Interviewer: The target is large ribosomal subunit protein uL29 from an Acidimicrobiia bacterium: METKKLRGMKYADLVQELEDAKEELFNLRFQLATNQLDNTAEIGAVKKNVARIATIMREQEIAAWKAATSAKETADE

The starting nanobody, numbered sequentially, is: QVQLQESGGGLVQPGGSLRLSCAASGSILSYTSMGWYRQPPGKQREWVATITRRGVTVYADSVKGRFAISRDNAKNTVYLQMNDLKPEDTAVYYCNAETAVRNSWGQGTQVTVSS

Modelled complex:
């Protein structure tokens, strides 16, 4: 899923999307280990999607922290 | 592999409304998300709206507040309600079904907003 779509999601929705992607990755790894996976490129694609979701979540966490910090004082993480 | 068929395009005056439909040949819940893209004349295809398997909706900034994506899982159909249409919304609109590795596309439906 493209980053611009993920950036349009609320944090709580991103948490759920991350859990879904991790579950998908687990299922693909199991299929590979049991020789049931036809398209091994799927693992790489899902891994990239997990990383992308996690990155957007971290961006939102940093932005929220900066906003809260700017309300009292200026600070960076 | 799902096959997608768009319908509901046409000619409309500025400020008007259209509802696009996208019928899928199979379960739309087997995909991570369903969505709409558009290709304006002489431009690259651009993203419009997405609905995830969980029902989360997201929109491009240019259509927020005017367009609404929805679905009917029993009918395996995705909709795009387009309100307050503007000449810049003129494009071929494509339905999309997505997983991490696959994208399925419809043939597109023409939407023309004439001034």
């Amino acid at each position: 899923m493209e980053t611009k779509k993920l950036r349009g999601m609320k944090y709580a929705d991103l948490v759920q999307e991350l859990e879904d992607a991790k579950e998908e990755l687990f299922n693909l790894r199991f299929q590979l280990a049991t020789n049931q996976l036809d398209n091994t490129a799927e693992i790489g694609a899902v891994k990239k999607n997990v990383a992308r979701i996690a990155t957007i979540m971290r961006e939102q966490e940093i932005a929220a922290w900066k906003a809260a910090t700017s309300a009292k004082e200026t600070a960076d993480e | 592999q799902v096959q997608l068929q768009e319908s509901g395009g046409g000619l409309v005056q500025p400020g008007g409304s259209l509802r696009l439909s996208c019928a899928a040949s199979g379960s739309i819940l087997s995909y991570t998300s369903m969505g709409w893209y558009r290709q304006p004349p002489g431009k690259q295809r651009e993203w419009v709206a997405t609905i995830t398997r969980r029902g989360v909706t997201v929109y491009a900034d240019s259509v927020k507040g005017r367009f609404a994506i929805s679905r009917d899982n029993a009918k395996n159909t995705v909709y795009l309600q387009m309100n307050d249409l503007k000449p810049e919304d003129t494009a071929v609109y494509y339905c999309n079904a997505e997983t991490a590795v696959r994208n399925s596309w419809g043939q597109g439906t023409q939407v023309t907003v004439s001034s």

Designer: All structures and binding changes here come from computer prediction, not measurement.

Interviewer: What happens with isoleucine in place of Arg102, in the nanobody's CDR3?

Designer: Arg102 has no lasting contact with the target. Even so, the modelled interaction gets weaker, and the complex becomes uncertain. The contacts don't explain why.

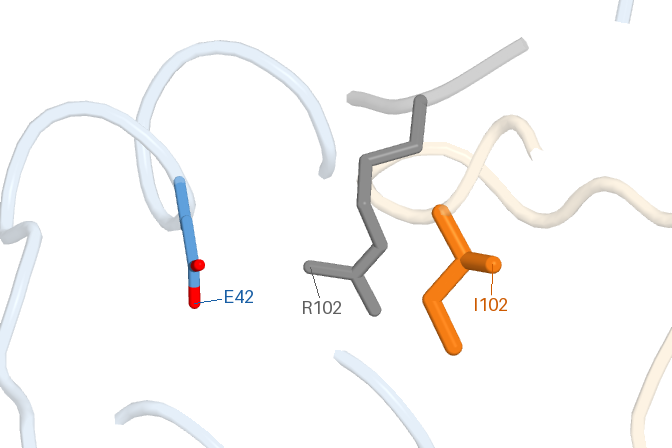
Isoleucine in place of Arg102 near target Glu42, with the old side chain gray, the new one orange and the target blue. Dashes in these pictures mark polar contacts in a single prediction; the text follows the consensus of the predictions, so the two can differ.

Interviewer: What about phenylalanine in place of Leu29 in CDR1, with serine in place of Asn103 in CDR3?

Designer: Neither original residue consistently touches the target. The pair is disfavored by the calculation and yields no reliable docking, so I can't separate their effects.

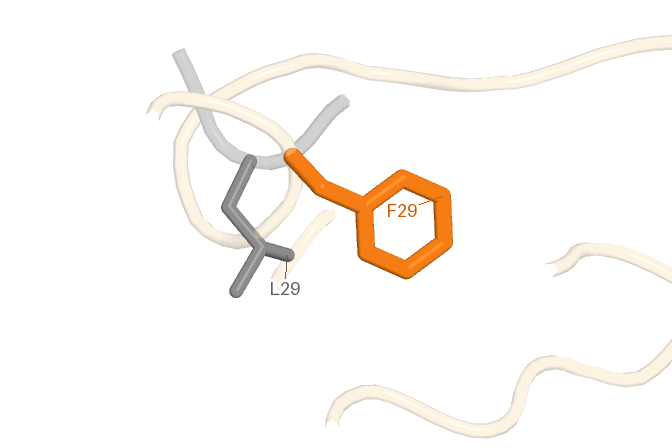
Phenylalanine in place of Leu29, with no target residue close enough to draw.

Interviewer: And arginine in place of Thr50, in CDR2?

Designer: Thr50 just grazes the target's Lys5. The substitution is predicted to diminish binding sharply, leaving the nanobody's placement unresolved. A long, positive side chain may crowd and repel that lysine.

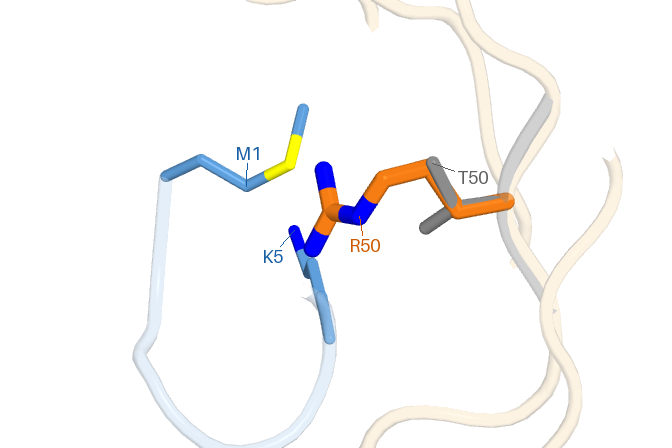
Arginine in place of Thr50, overlaid on the earlier pose beside target Met1 and Lys5.

Interviewer: How does leucine in place of Glu98 fare?

Designer: This CDR3 glutamate forms a salt bridge with target Lys5. With leucine, the modelled interaction gets weaker and no dependable arrangement emerges. The lysine probably misses its negative partner.

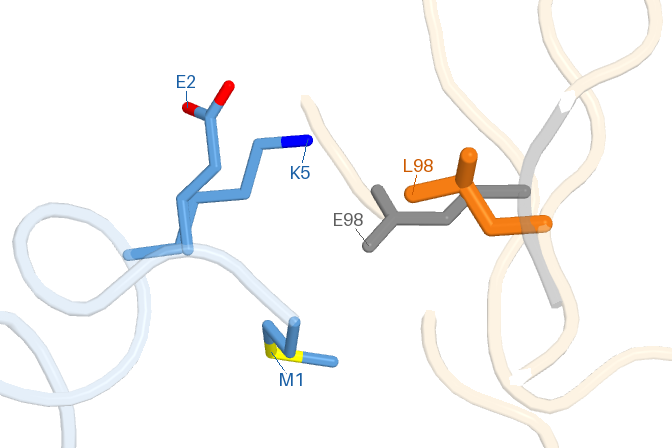
Leucine in place of Glu98, near target Met1, Glu2 and Lys5.

Interviewer: Suppose we put alanine in place of Ser33 and arginine in place of Asn103.

Designer: Ser33, in CDR1, brushes target Met1, while Asn103 has no regular partner. Together they are predicted to boost binding greatly, and both carry forward in the best design so far.

Ala33 still only brushes Met1. Arg103 forms a salt bridge with target Glu2, though it also lies near the like-charged Lys5. In CDR2, Arg53 gains bridges to target Asp20 and Glu24, and Arg54 gains one to Glu23. This wider charge pairing plausibly explains the gain, but neither substitution can be credited alone.

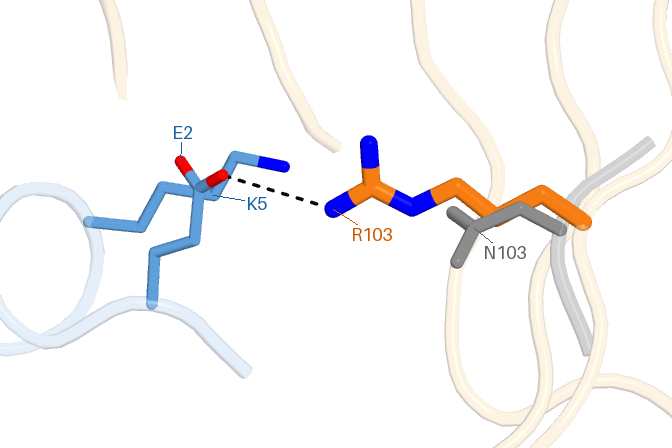
Arginine in place of Asn103, beside target Glu2 and Lys5.

Interviewer: Building on that, what does asparagine in place of Thr32 do?

Designer: Thr32, in CDR1, makes glancing contact with target Glu24. The calculation disfavors the substitution. Asn32 touches Glu24 just as lightly, and the nanobody's Arg54 gains a hydrogen bond to target Gln16, but the three CDR2 salt bridges just acquired disappear. That loss is the likely cost.

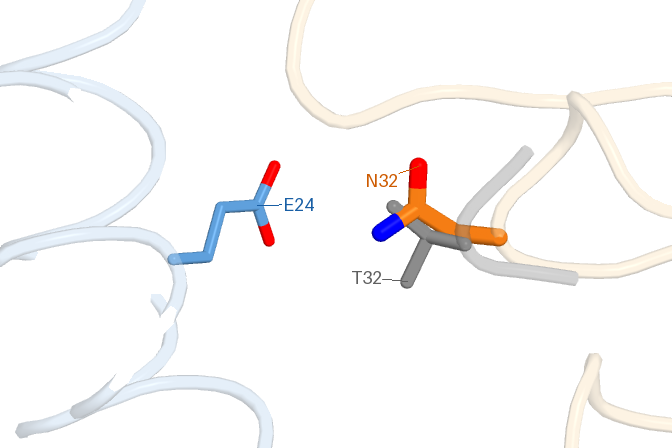
Asparagine in place of Thr32, next to target Glu24.

Interviewer: And histidine in place of Thr32?

Designer: Against the same lightly touching threonine, the modelled interaction gets much weaker. His32 hydrogen-bonds to target Glu24, yet the nanobody's Arg53 loses its bridge to that glutamate, and Arg54 loses its bridge to Glu23. Both replacements at 32 seem to disturb the neighboring arginines, which one new hydrogen bond doesn't make up for.

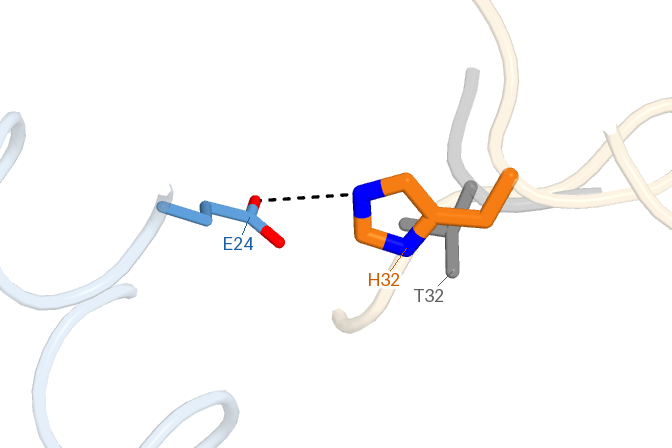
Histidine in place of Thr32, next to target Glu24.

Interviewer: What about serine in place of Thr52, in CDR2?

Designer: Thr52 both hydrogen-bonds to target Glu17 and rests against it. Serine is strongly disfavored by the calculation. It keeps the hydrogen bond but loses the packing, which suggests that threonine's methyl group matters for a snug fit.

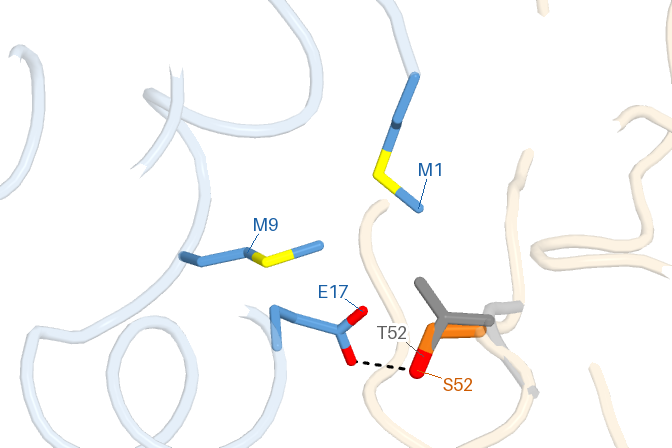
Serine in place of Thr52, with target Met1, Met9 and Glu17.

Interviewer: Take tryptophan in place of Arg53, with arginine in place of Glu98.

Designer: Arg53 pairs with target Asp20 and Glu24, and Glu98 with Lys5. Predicted binding diminishes greatly, and the complex has no well-defined geometry. Tryptophan cannot form salt bridges, and Arg98 would set a positive charge against a lysine, so either could be responsible.

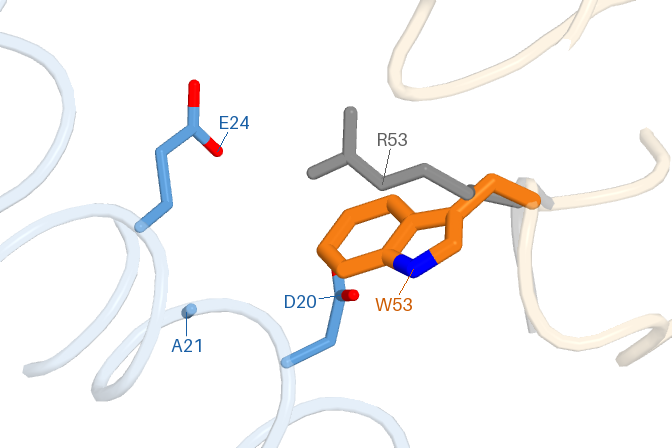
Tryptophan in place of Arg53, overlaid on the earlier pose near target Asp20, Ala21 and Glu24.

Interviewer: How does the calculation treat phenylalanine in place of Ala100?

Designer: Ala100, in CDR3, nestles against target Ala45 and Val46. The modelled interaction gets weaker with phenylalanine. The ring reaches target Met1, Asp20, Ala21, Glu24, Asn49 and Ile53, and its backbone hydrogen-bonds to Glu24 and Asn49. The nanobody's Thr99 also bonds to Glu24, and Val101 takes over Ala45 and Val46.

But CDR2 loses Thr52's hydrogen bond to Glu17, Arg53's bridge to Glu24 and Arg54's packing against Asp20. CDR3 appears to shift at CDR2's expense.

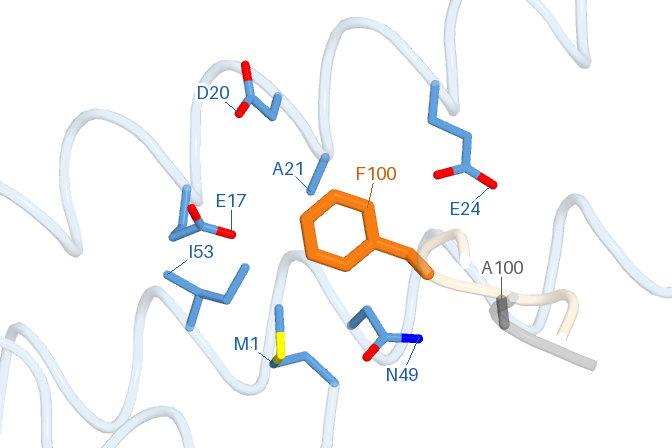
Phenylalanine in place of Ala100, among target residues including Met1, Asp20, Glu24, Asn49 and Ile53.

Interviewer: What about valine in place of Thr52, with leucine in place of Arg54?

Designer: Thr52 holds target Glu17, while Arg54 lies against Asp20 and bridges to it and Glu23. The pair is heavily disfavored by the calculation, with no convincing placement. Both put hydrocarbon where acidic groups had polar partners, a likely penalty that I can't divide between them.

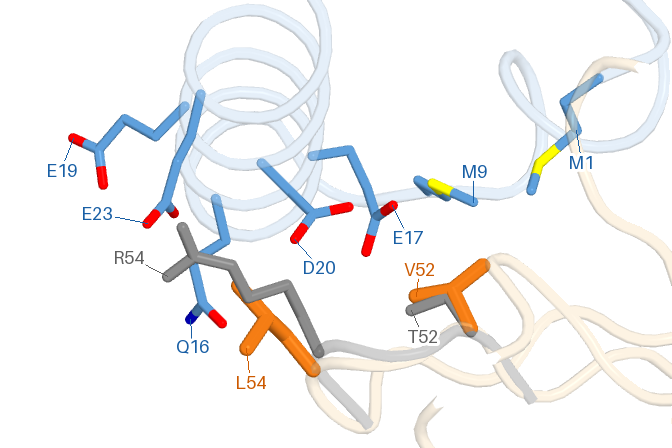
Valine in place of Thr52 and leucine in place of Arg54, overlaid on the earlier pose near target Glu17, Asp20 and Glu23.

Interviewer: And phenylalanine in place of Val58, with asparagine in place of Val101?

Designer: Val58, in CDR2, sits against target Lys5, Gly8 and Met9, and Val101, in CDR3, against Glu42. The modelled interaction gets far weaker, and the docking is unclear. The ring may be too bulky, or asparagine may pack poorly.

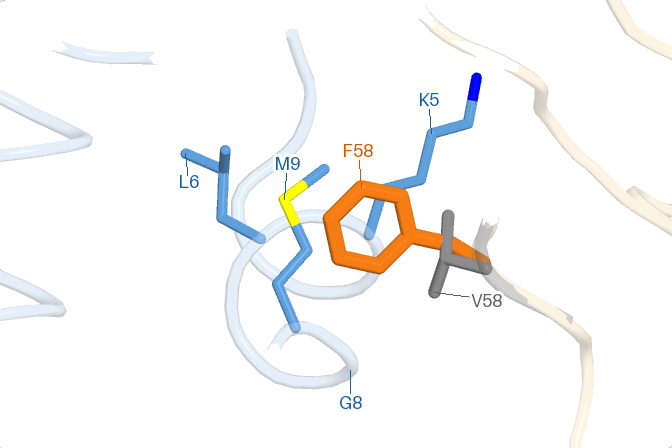
Phenylalanine in place of Val58, overlaid on the earlier pose near target Lys5, Leu6, Gly8 and Met9.

Interviewer: What comes of aspartate in place of Thr52, with isoleucine in place of Val56?

Designer: Thr52 bonds to target Glu17, and its CDR2 neighbor Val56 leans on Met9, Asp13 and Glu17. These substitutions are predicted to diminish binding greatly, and the complex doesn't settle into a trustworthy arrangement. Repulsion between aspartate and Glu17 is plausible, though isoleucine's extra bulk could contribute.

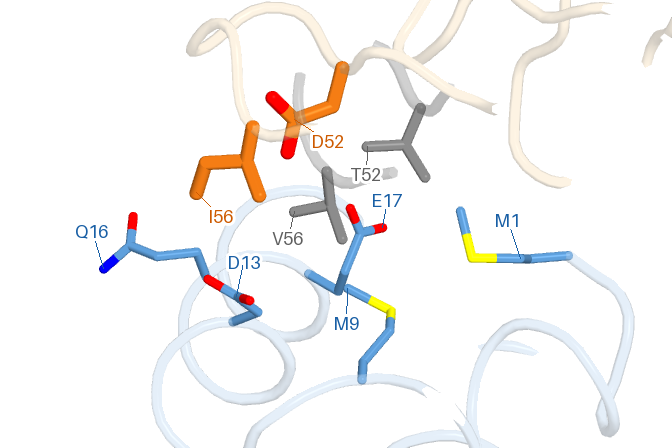
Aspartate in place of Thr52 and isoleucine in place of Val56, near target Met9, Asp13 and Glu17.

Interviewer: How about methionine in place of Val101?

Designer: Val101 packs against target Glu42. The modelled interaction gets stronger, making this the best design so far, and methionine stays. It keeps Glu42 and also reaches Ala41 and Ala45, while the nanobody's Arg54 gains a hydrogen bond to target Gln16. The longer, flexible side chain probably covers more of this helix without displacing CDR2.

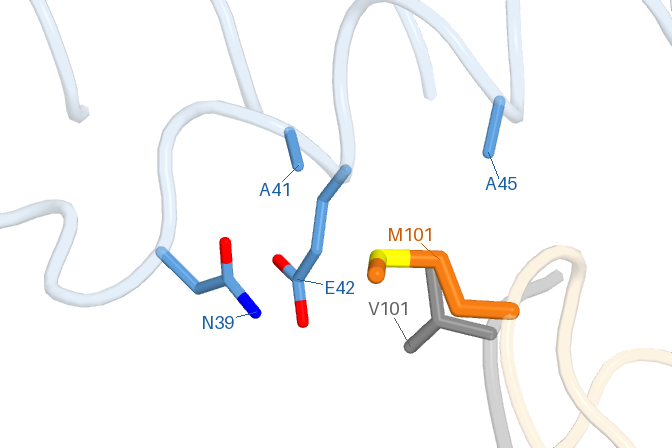
Methionine in place of Val101, with target Asn39, Ala41, Glu42 and Ala45.

Interviewer: What happens with proline in place of Thr52 and lysine in place of Arg54?

Designer: Thr52 still holds target Glu17. Arg54 now hydrogen-bonds to Gln16, packs along Gln16, Glu19 and Asp20, and bridges to Glu19, Asp20 and Glu23. The calculation strongly disfavors the pair and finds no clear binding mode. Proline lacks the hydroxyl and constrains the backbone, while lysine keeps the charge but lacks arginine's broad hydrogen-bonding head. Either might account for the drop.

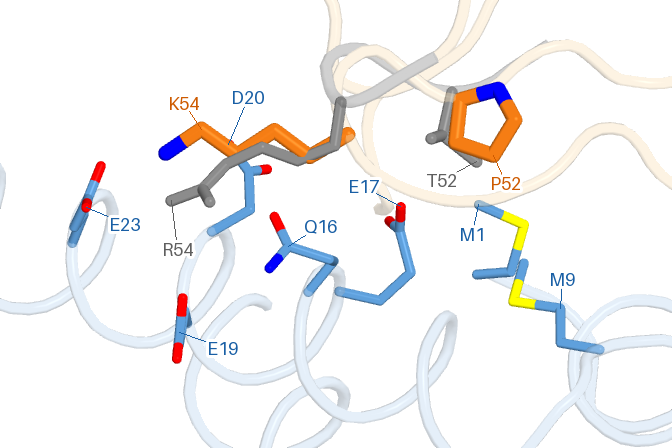
Proline in place of Thr52 and lysine in place of Arg54, overlaid on the earlier pose near target Gln16, Glu17, Glu19, Asp20 and Glu23.

Interviewer: And leucine in place of Ala100?

Designer: Ala100 still sits against target Ala45 and Val46. Leucine is predicted to diminish binding substantially. It keeps both contacts and adds Asn49, but the nanobody's Arg53 loses its bridges to Asp20 and Glu24, and Arg54 no longer packs against Glu19. As with phenylalanine, extra bulk here seems to unsettle CDR2.

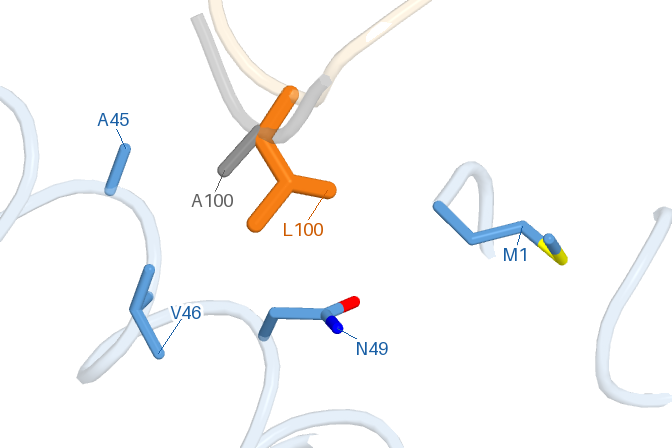
Leucine in place of Ala100, with target Met1, Ala45, Val46 and Asn49.

Interviewer: Which design comes out best overall?

Designer: The one with Ala33, Met101 and Arg103. Its modelled interaction is much stronger than the starting nanobody's, though the predicted interface is only moderately certain. Its sequence is: QVQLQESGGGLVQPGGSLRLSCAASGSILSYTAMGWYRQPPGKQREWVATITRRGVTVYADSVKGRFAISRDNAKNTVYLQMNDLKPEDTAVYYCNAETAMRRSWGQGTQVTVSS

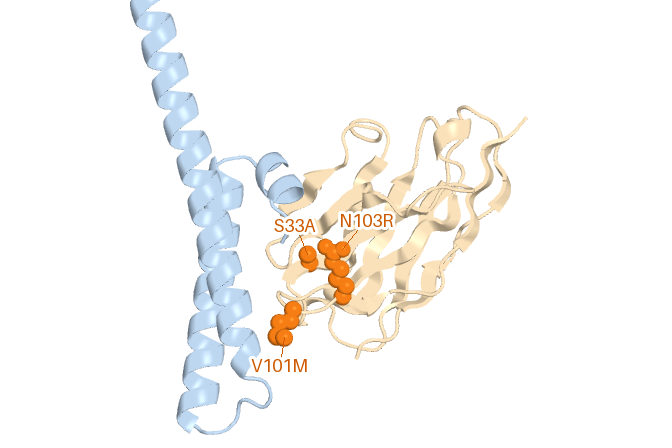
The final complex, with the target pale blue, the nanobody pale orange and side chains that differ from the start as orange spheres.

Interviewer: So what does this target want from a binder?

Designer: The predictions favor positive side chains facing its acidic helix, with the nanobody's Arg53 and Arg54 serving target Glu19, Asp20, Glu23 and Glu24. Target Glu17 suits threonine at 52, which supplies both a hydrogen bond and packing.

Near the target's N-terminus, the favored design pairs Glu98 with Lys5 and Arg103 with Glu2, although Arg103's benefit is seen only alongside Ala33. Framework Tyr37 hydrogen-bonds to target Lys5 and Trp47 rests on Lys4 and Lys5, but neither is varied here. The nanobody's Val56 and Val58 supply compact packing nearby. Against the target helix around Ala45, the calculation prefers a small alanine at 100 and a flexible methionine at 101.

The predictions argue against arginine at 50, giving up the negative charge at 98, and larger side chains at 32 or 100. At those last two positions, every substitution that adds a local contact also costs a CDR2 salt bridge and weakens the modelled interaction.